# Fitting a helical minibinder to the strands and loops of YbeD

A binding site built from strands and a neighboring loop poses a mixed chemical problem. Nonpolar side chains, which gain from being shielded from water, lie beside charged and polar groups, which are costly to bury without a partner. Here the site belongs to YbeD, a proposed lipoate regulatory protein from Helicobacter, and an 81-residue helical minibinder must accommodate both kinds of chemistry. All structures and binding effects described are model predictions, not experimental findings.

Target sequence, possibly one domain of the protein: MDSNKPQITYPTLWEYRLITDDPRALLEQLPQILGRQDYKADLNHMSTHGKYTSLQLCLEVQSQEERDRLFSALSTHAFVKWVL

Starting binder: NRVSKLSDKELKREARRVSRRLLVDGDSSPEMIRLGFEILTELIRRNFDSPQAEESVLKVEGEDAPELLSFIIQVILEFLQ

Predicted starting complex, target first:
Amino acid sequence: MDSNKPQITYPTLWEYRLITDDPRALLEQLPQILGRQDYKADLNHMSTHGKYTSLQLCLEVQSQEERDRLFSALSTHAFVKWVL
Amino acid sequence: NRVSKLSDKELKREARRVSRRLLVDGDSSPEMIRLGFEILTELIRRNFDSPQAEESVLKVEGEDAPELLSFIIQVILEFLQ
């Protein structure tokens, strides 16, 4: 039952970390990818050579199922190189 | 593998070393890239309950792999600080 990892009580704010090679395009597409507009997205760092940018995406999720669905939508999108 | 036997502190130290080798030193040897993937996979396994994130590591390939791999490691280390 009890594990070393905290249990999550929903609803909760959740943060995804994204890596993209086209941050402006990704920001424009986020409403379509997420199916909503009530989120906060902030560009963070660029890679040393400037090819990649990290982005913090924070939004309220209602369940593990929603969290996993949003992960899948982000991870399969052409503008998202990697998601955590 | 050897990476799986490292303590958490040793793993983070090795992650920083390998990230520098891949990006700053320009070491794109197959051996260094493989080590980077092993470190990344182990960091995700230990610190995030995310089989999806582990799976996405397999998509990091091509001529940009050293820069992307190094950046992913840096983003994870920043998250874990």
């Amino acid at each position: 039952m009890d594990s070393n990892k905290p249990q999550i009580t929903y609803p909760t704010l959740w943060e995804y970390r994204l890596i993209t090679d086209d941050p402006r395009a990704l920001l424009e597409q986020l409403p379509q990818i997420l199916g909503r507009q009530d989120y906060k997205a902030d560009l963070n760092h660029m890679s040393t050579h400037g090819k990649y940018t990290s982005l913090q995406l924070c939004l309220e999720v209602q369940s593990q199922e929603e969290r996993d669905r949003l992960f899948s939508a982000l991870s399969t999108h052409a503008f998202v190189k990697w998601v955590l | 593998n050897r990476v799986s036997k490292l303590s958490d502190k040793e793993l983070k130290r090795e992650a920083r070393r390998v990230s520098r080798r891949l990006l700053v030193d320009g070491d794109s040897s197959p051996e260094m890239i493989r080590l980077g993937f092993e470190i990344l996979t182990e960091l995700i396994r230990r610190n995030f309950d995310s089989p999806q994130a582990e799976e996405s590591v397999l998509k990091v390939e091509g001529e940009d792999a050293p820069e992307l791999l190094s950046f992913i490691i840096q983003v994870i280390l920043e998250f874990l600080q």

The binder lays helix 4 across the target's strands and the loop from M46 to Y52, while helix 3 meets target F71 and W82. Both chains have a phenylalanine numbered 71, and replacements always refer to the binder.

## Round 1: E78->D

The E78->D variant is predicted to bind about as tightly as the starting design. In helix 4, the glutamate hydrogen-bonds to target H45, whereas the shorter aspartate hardly reaches it. That bond appears to contribute little, and the starting design stays.

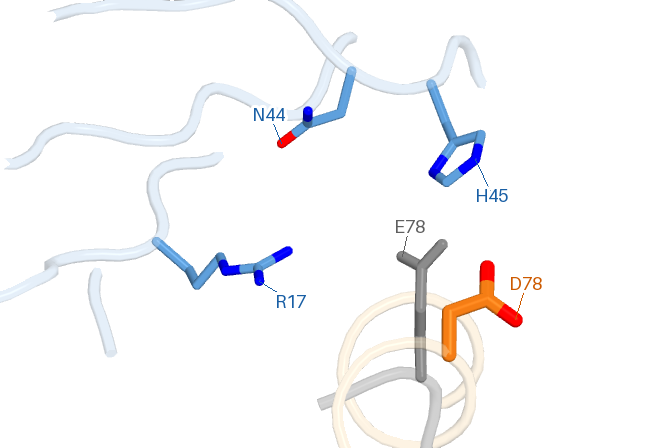
E78->D near target R17, N44 and H45, with the old side chain gray, the new one orange and target residues blue. Throughout, dashed lines are the polar contacts of just the one model drawn; only those that persist from model to model count as bonds in the text.

## Round 2: F71->H

F71->H is expected to strongly disfavor complex formation. From the middle of helix 4, the phenylalanine touches target I19, H45, M46, S47, Y52, T53 and S54. Histidine retains only I19, S47 and Y52, suggesting that its smaller, more polar ring fills this pocket poorly.

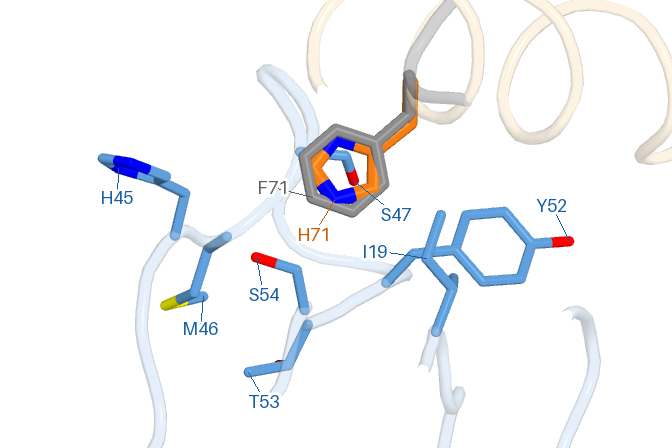
F71->H among target I19, H45, M46, S47 and Y52 to S54.

## Round 3: D64->G/F71->H

Bearing D64->G/F71->H, the binder is predicted to hold the target less strongly than the starting design does. Glycine removes a salt bridge from helix 4 to target K51, and histidine again reaches only part of the pocket. Binder E67 gains a hydrogen bond to the K51 backbone, and binder L68 meets target I19. These adjustments may explain why the loss is milder than with histidine alone.

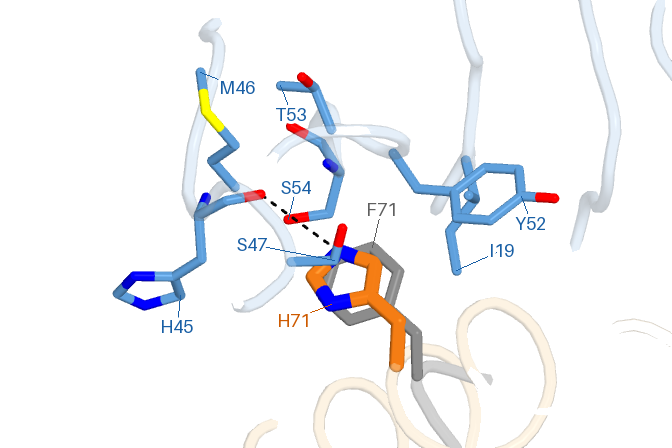
The F71->H replacement of this pair, with target I19, H45, M46, S47 and Y52 to S54.

## Round 4: I72->L

For I72->L, the computed verdict is a large loss. Both isomers rest against target I19 and W82 from helix 4. Around them, binder I76 loses W82, while binder I44 gains it and binder E78 settles against target H45. These shifts do not readily explain so large an effect, though isoleucine's branching near the backbone may matter to the fit.

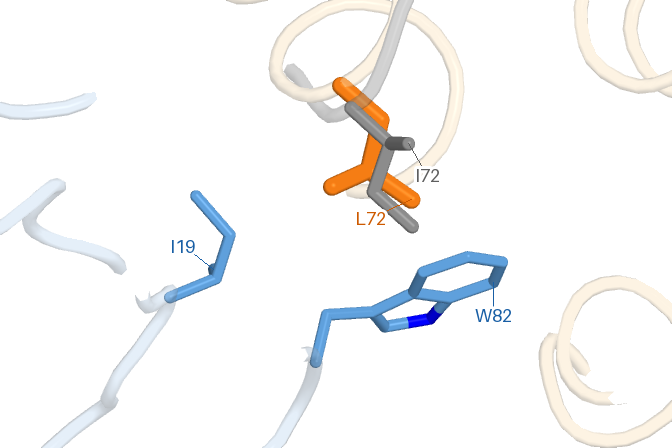
I72->L beside target I19 and W82.

## Round 5: L23->G

Predicted binding strength is higher for L23->G than for the starting design. The leucine in helix 1 presses on target loop residues T48 and H49, which glycine only grazes. Removing its bulk may let the loop sit more comfortably against the binder. This variant becomes the best design so far.

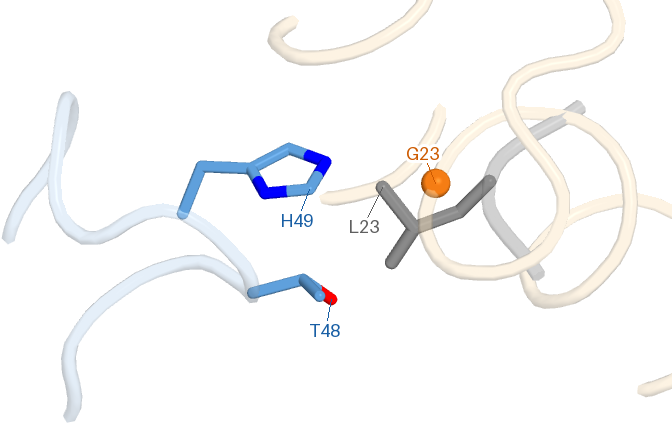
L23->G beside target T48 and H49.

## Round 6: F71->Y

Applied to the best design so far, F71->Y is predicted to disfavor binding. Tyrosine keeps all of phenylalanine's neighbors and adds hydrogen bonds to target H45 and S54, including their backbones. The new bonds probably fail to repay the cost of stripping water from the hydroxyl and making room for it.

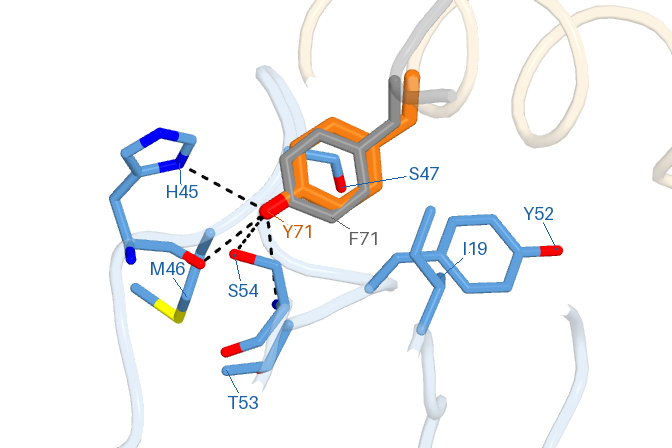
F71->Y among target I19, H45, M46, S47 and Y52 to S54.

## Round 7: E67->D

The E67->D variant is modelled as on par with the best design so far. Shortening this helix 4 side chain gives up packing against target S47 and a hydrogen bond to the backbone of target H49. The hydrogen bond to S47 survives, as does contact with H49 and Y52. The extra reach seems dispensable, but E67 stays.

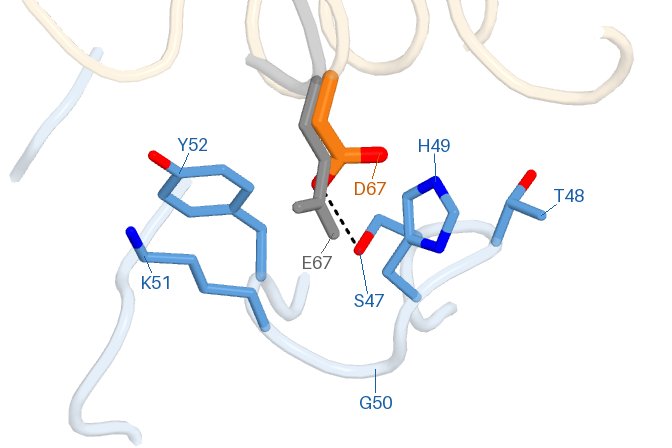
E67->D alongside target residues S47 to Y52.

## Round 8: F71->S

F71->S is expected to work against complex formation. Of the pocket residues, serine touches only target Y52. Binder E67, a helical turn away, also loses its hold on target S47 and the H49 backbone. The ring may therefore both fill the pocket and position the loop for neighboring contacts.

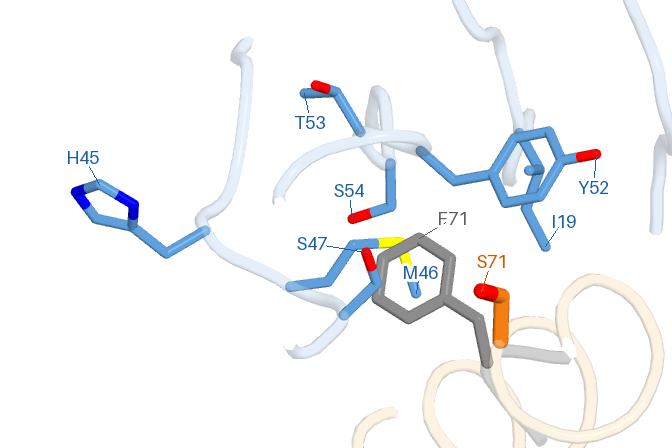
F71->S among target I19, H45, M46, S47 and Y52 to S54.

## Round 9: Q52->M

With Q52->M, the binder holds the target with essentially unchanged predicted strength. Methionine preserves the contact from helix 3 to the target's own F71 and also reaches target D68. Nonpolar surface beside an acidic residue presumably offers little, and glutamine stays.

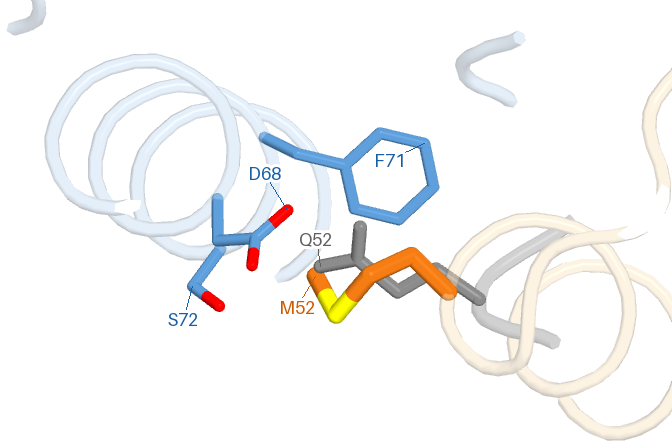
Q52->M near target D68, F71 and S72.

## Round 10: G23->T/V60->W

The computed verdict on G23->T/V60->W is neutral. Threonine restores contact with target T48, and the tryptophan, in a binder loop, leans on target W82, which valine scarcely reaches. Binder L40 and V57 also gain W82, but binder S56 and I76 lose it, and binder F48 leaves target L84. Gains and losses may cancel, and neither replacement is kept.

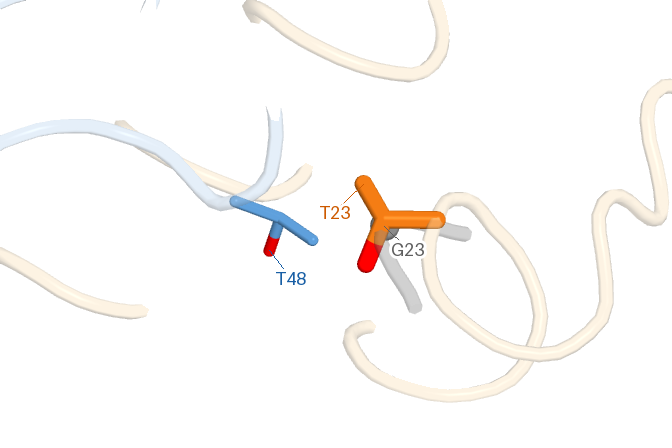
The G23->T replacement of this pair, with target T48.

## Round 11: K59->S

Modelled binding strength for K59->S seems level with that of the best design so far. The helix 3 lysine hydrogen-bonds to the backbone of target S75, while serine merely brushes target W82. New contacts elsewhere, including a hydrogen bond from binder Q52 to target D68, may compensate. Lysine stays.

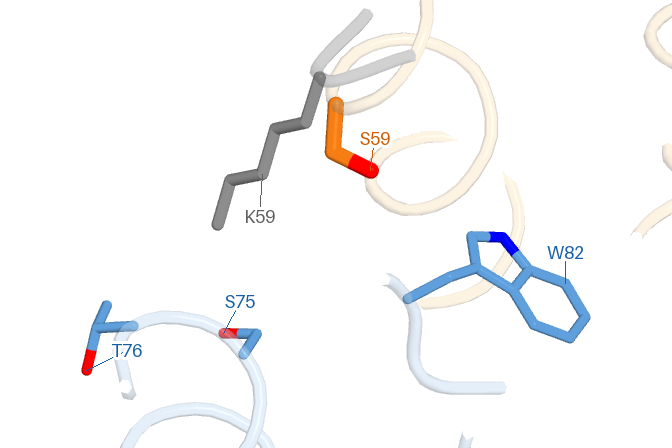
K59->S near target S75, T76 and W82.

## Round 12: E78->D/F79->R

Introduced into the best design so far, E78->D/F79->R is predicted to favor binding. Near the end of helix 4, position 78 trades its hydrogen bond to target H45 for a salt bridge with target R17. Arginine keeps phenylalanine's contact with R17, despite their like charges, and extends to target E15. Binder V75 also gains R17.

An acid and a base thus face a base and an acid, a plausible source of the gain. E78->D alone is neutral in the starting design, but F79->R is never tried alone, so the credit belongs to the pair. Both are carried forward.

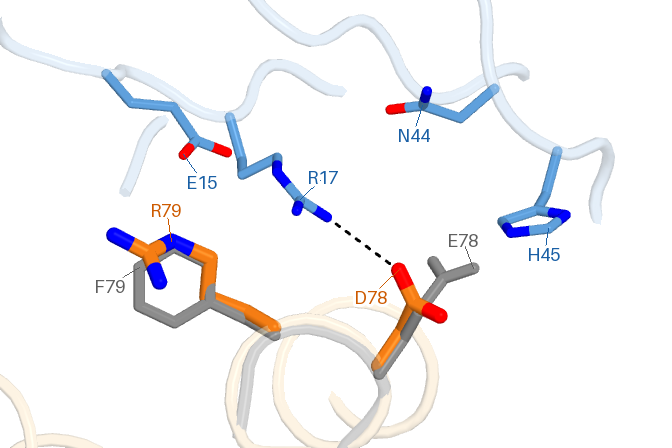
E78->D/F79->R with target E15, R17, N44 and H45.

## Round 13: E38->Q/R46->Q

The E38->Q/R46->Q variant is predicted to bind about as tightly as the best design so far. Neither helix 2 position has a lasting contact with the target before or after, and removing opposite charges preserves the net charge. The pair is not kept.

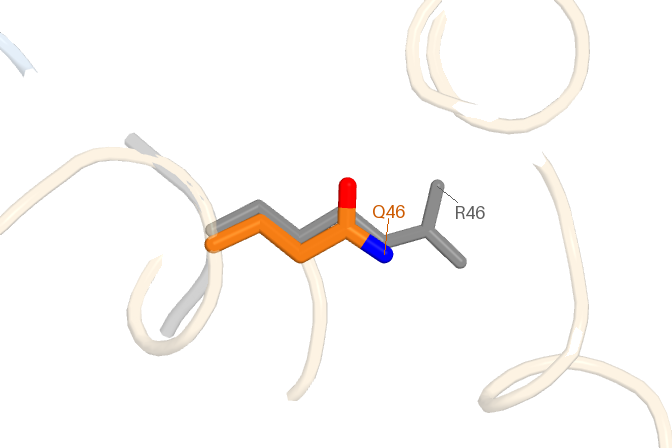
The R46->Q replacement of this pair, with no target residue close enough to draw.

## Round 14: F37->K

F37->K is expected to leave complex formation largely unaffected. Neither side chain engages the target from this helix 2 position. Elsewhere, binder D49 gains a salt bridge and a hydrogen bond with target R67, while binder E67 loses some contact with target S47 and H49. These changes may offset each other, and F37 stays.

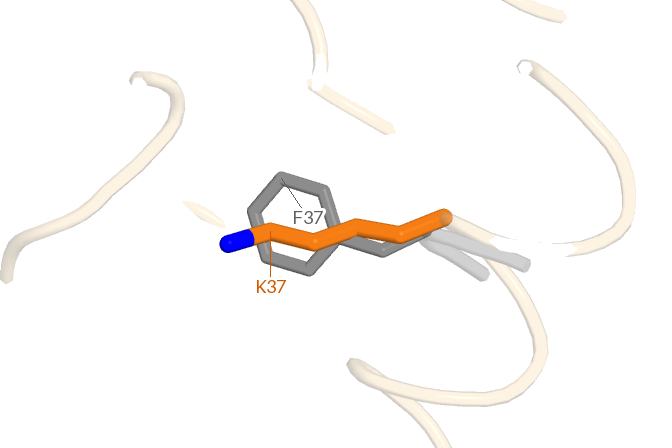
F37->K, with no target residue close enough to draw.

## Round 15: D64->E/F71->G

Carrying D64->E/F71->G, the binder is predicted to bind less strongly. Glutamate preserves the salt bridge to target K51 and adds a hydrogen bond to target Y52, but glycine makes only glancing contact with target I19 and M46. The vacated pocket is the likelier cause, given the other replacements of binder F71, although this round cannot separate the two.

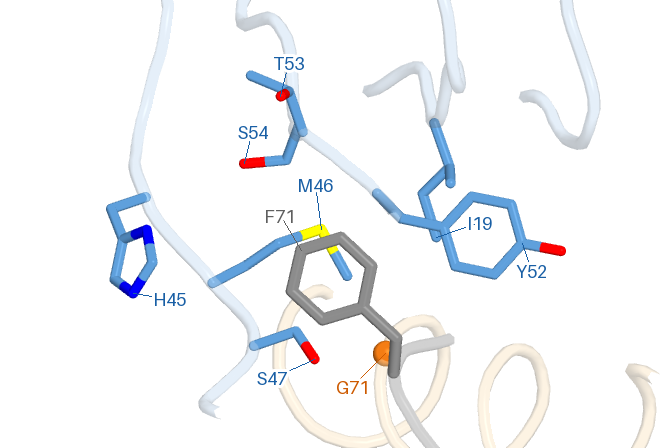
The F71->G replacement of this pair, with target I19, H45, M46, S47 and Y52 to S54.

## Round 16: L40->I

For L40->I, the computed verdict is a gain. Neither isomer makes a steady target contact from helix 2, although binder R79 now reaches target L84. Direct contacts do not explain the result, which may reflect altered packing among the binder's helices. The replacement is carried forward.

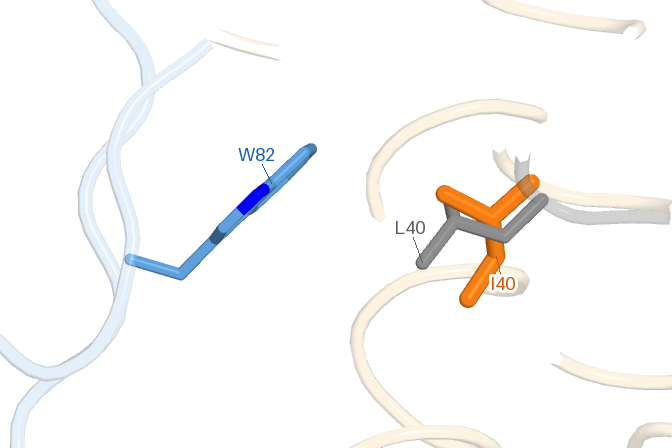
L40->I with target W82.

## Round 17: V75->Y

Predicted binding strength is far lower for V75->Y than for the best design so far. In helix 4, valine sits against target R17 and I19. Tyrosine adds target L18, S54 and W82 and hydrogen-bonds to the L55 backbone. However, binder G23 loses a backbone hydrogen bond to target H49, and binder R79 no longer lies against target E15 and L84. The large ring probably acts as a wedge, making local contacts at the expense of the overall fit.

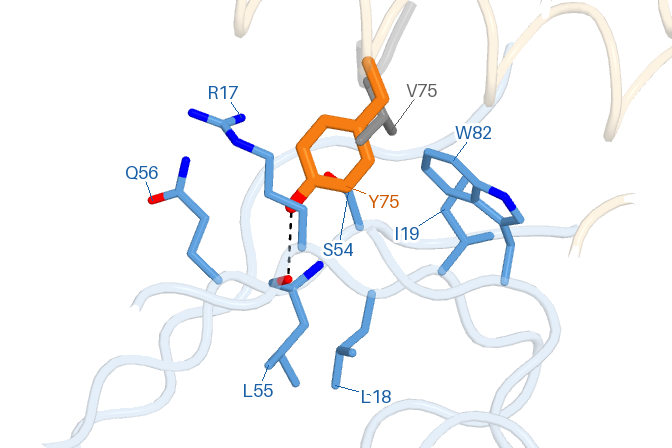
V75->Y among target R17 to I19, S54 to Q56 and W82.

## Round 18: E67->P

Applied to the best design so far, E67->P is neutral for predicted binding. Proline only skims target Y52, giving up glutamate's hydrogen bonds to target S47 and the backbones of H49 and K51. Binder G23 also loses its bond to H49, and binder D64 its packing against K51. The contacts do not explain this tolerance, though exposed hydrogen bonds often add little and proline is least disruptive near the start of a helix. E67 stays.

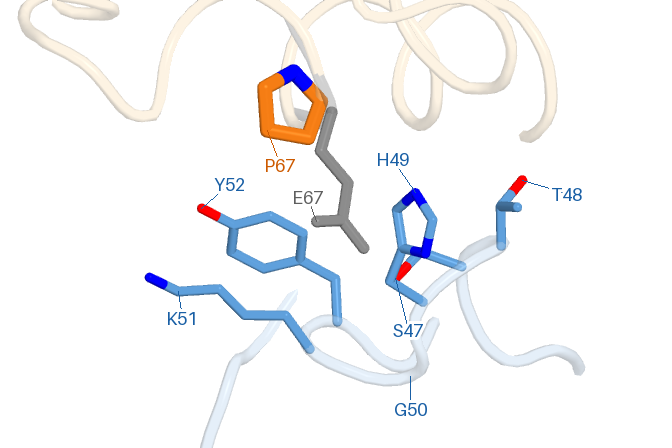
E67->P alongside target residues S47 to Y52.

## The resulting design

The best design overall carries L23->G/L40->I/E78->D/F79->R. It is predicted to bind far better than the starting design, and its confidently modelled interface includes salt bridges from binder D78 to target R17 and from binder R79 to target E15.

Final binder: NRVSKLSDKELKREARRVSRRLGVDGDSSPEMIRLGFEIITELIRRNFDSPQAEESVLKVEGEDAPELLSFIIQVILDRLQ

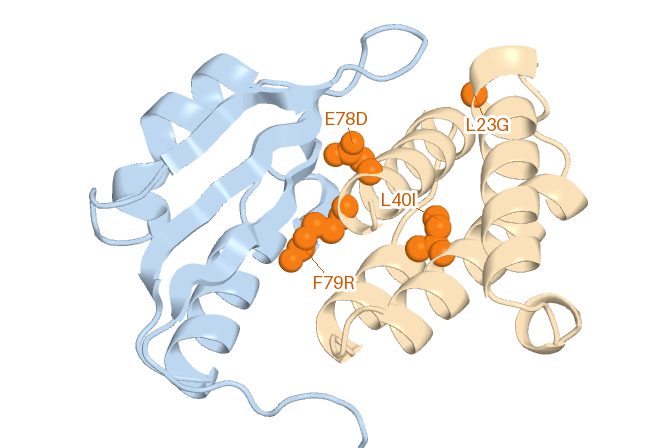
The whole final complex, with the target pale blue, the binder pale orange and the side chains that differ from the start as orange spheres.

## What YbeD asks of a binder

The predictions favor a closely fitted nonpolar center on helix 4. Binder position 71 prefers phenylalanine in the pocket bounded by target I19, H45 to S47 and Y52 to S54, and every variant with a smaller or more polar residue there fares worse. Binder position 72 prefers isoleucine to leucine against target I19 and W82, and position 75 prefers compact valine to tyrosine.

Around this center, the predictions favor aspartate and arginine together at binder positions 78 and 79, opposite target R17 and E15. They also favor a small residue such as glycine at binder position 23, beside the target loop, and isoleucine at position 40, behind the interface. Binder positions 37, 38, 46, 52, 59 and 67 tolerate the replacements tried. The changes to avoid are emptying the aromatic pocket, altering the branching at position 72, and placing tyrosine at 71 or 75, where added hydrogen bonds come with weaker predicted binding.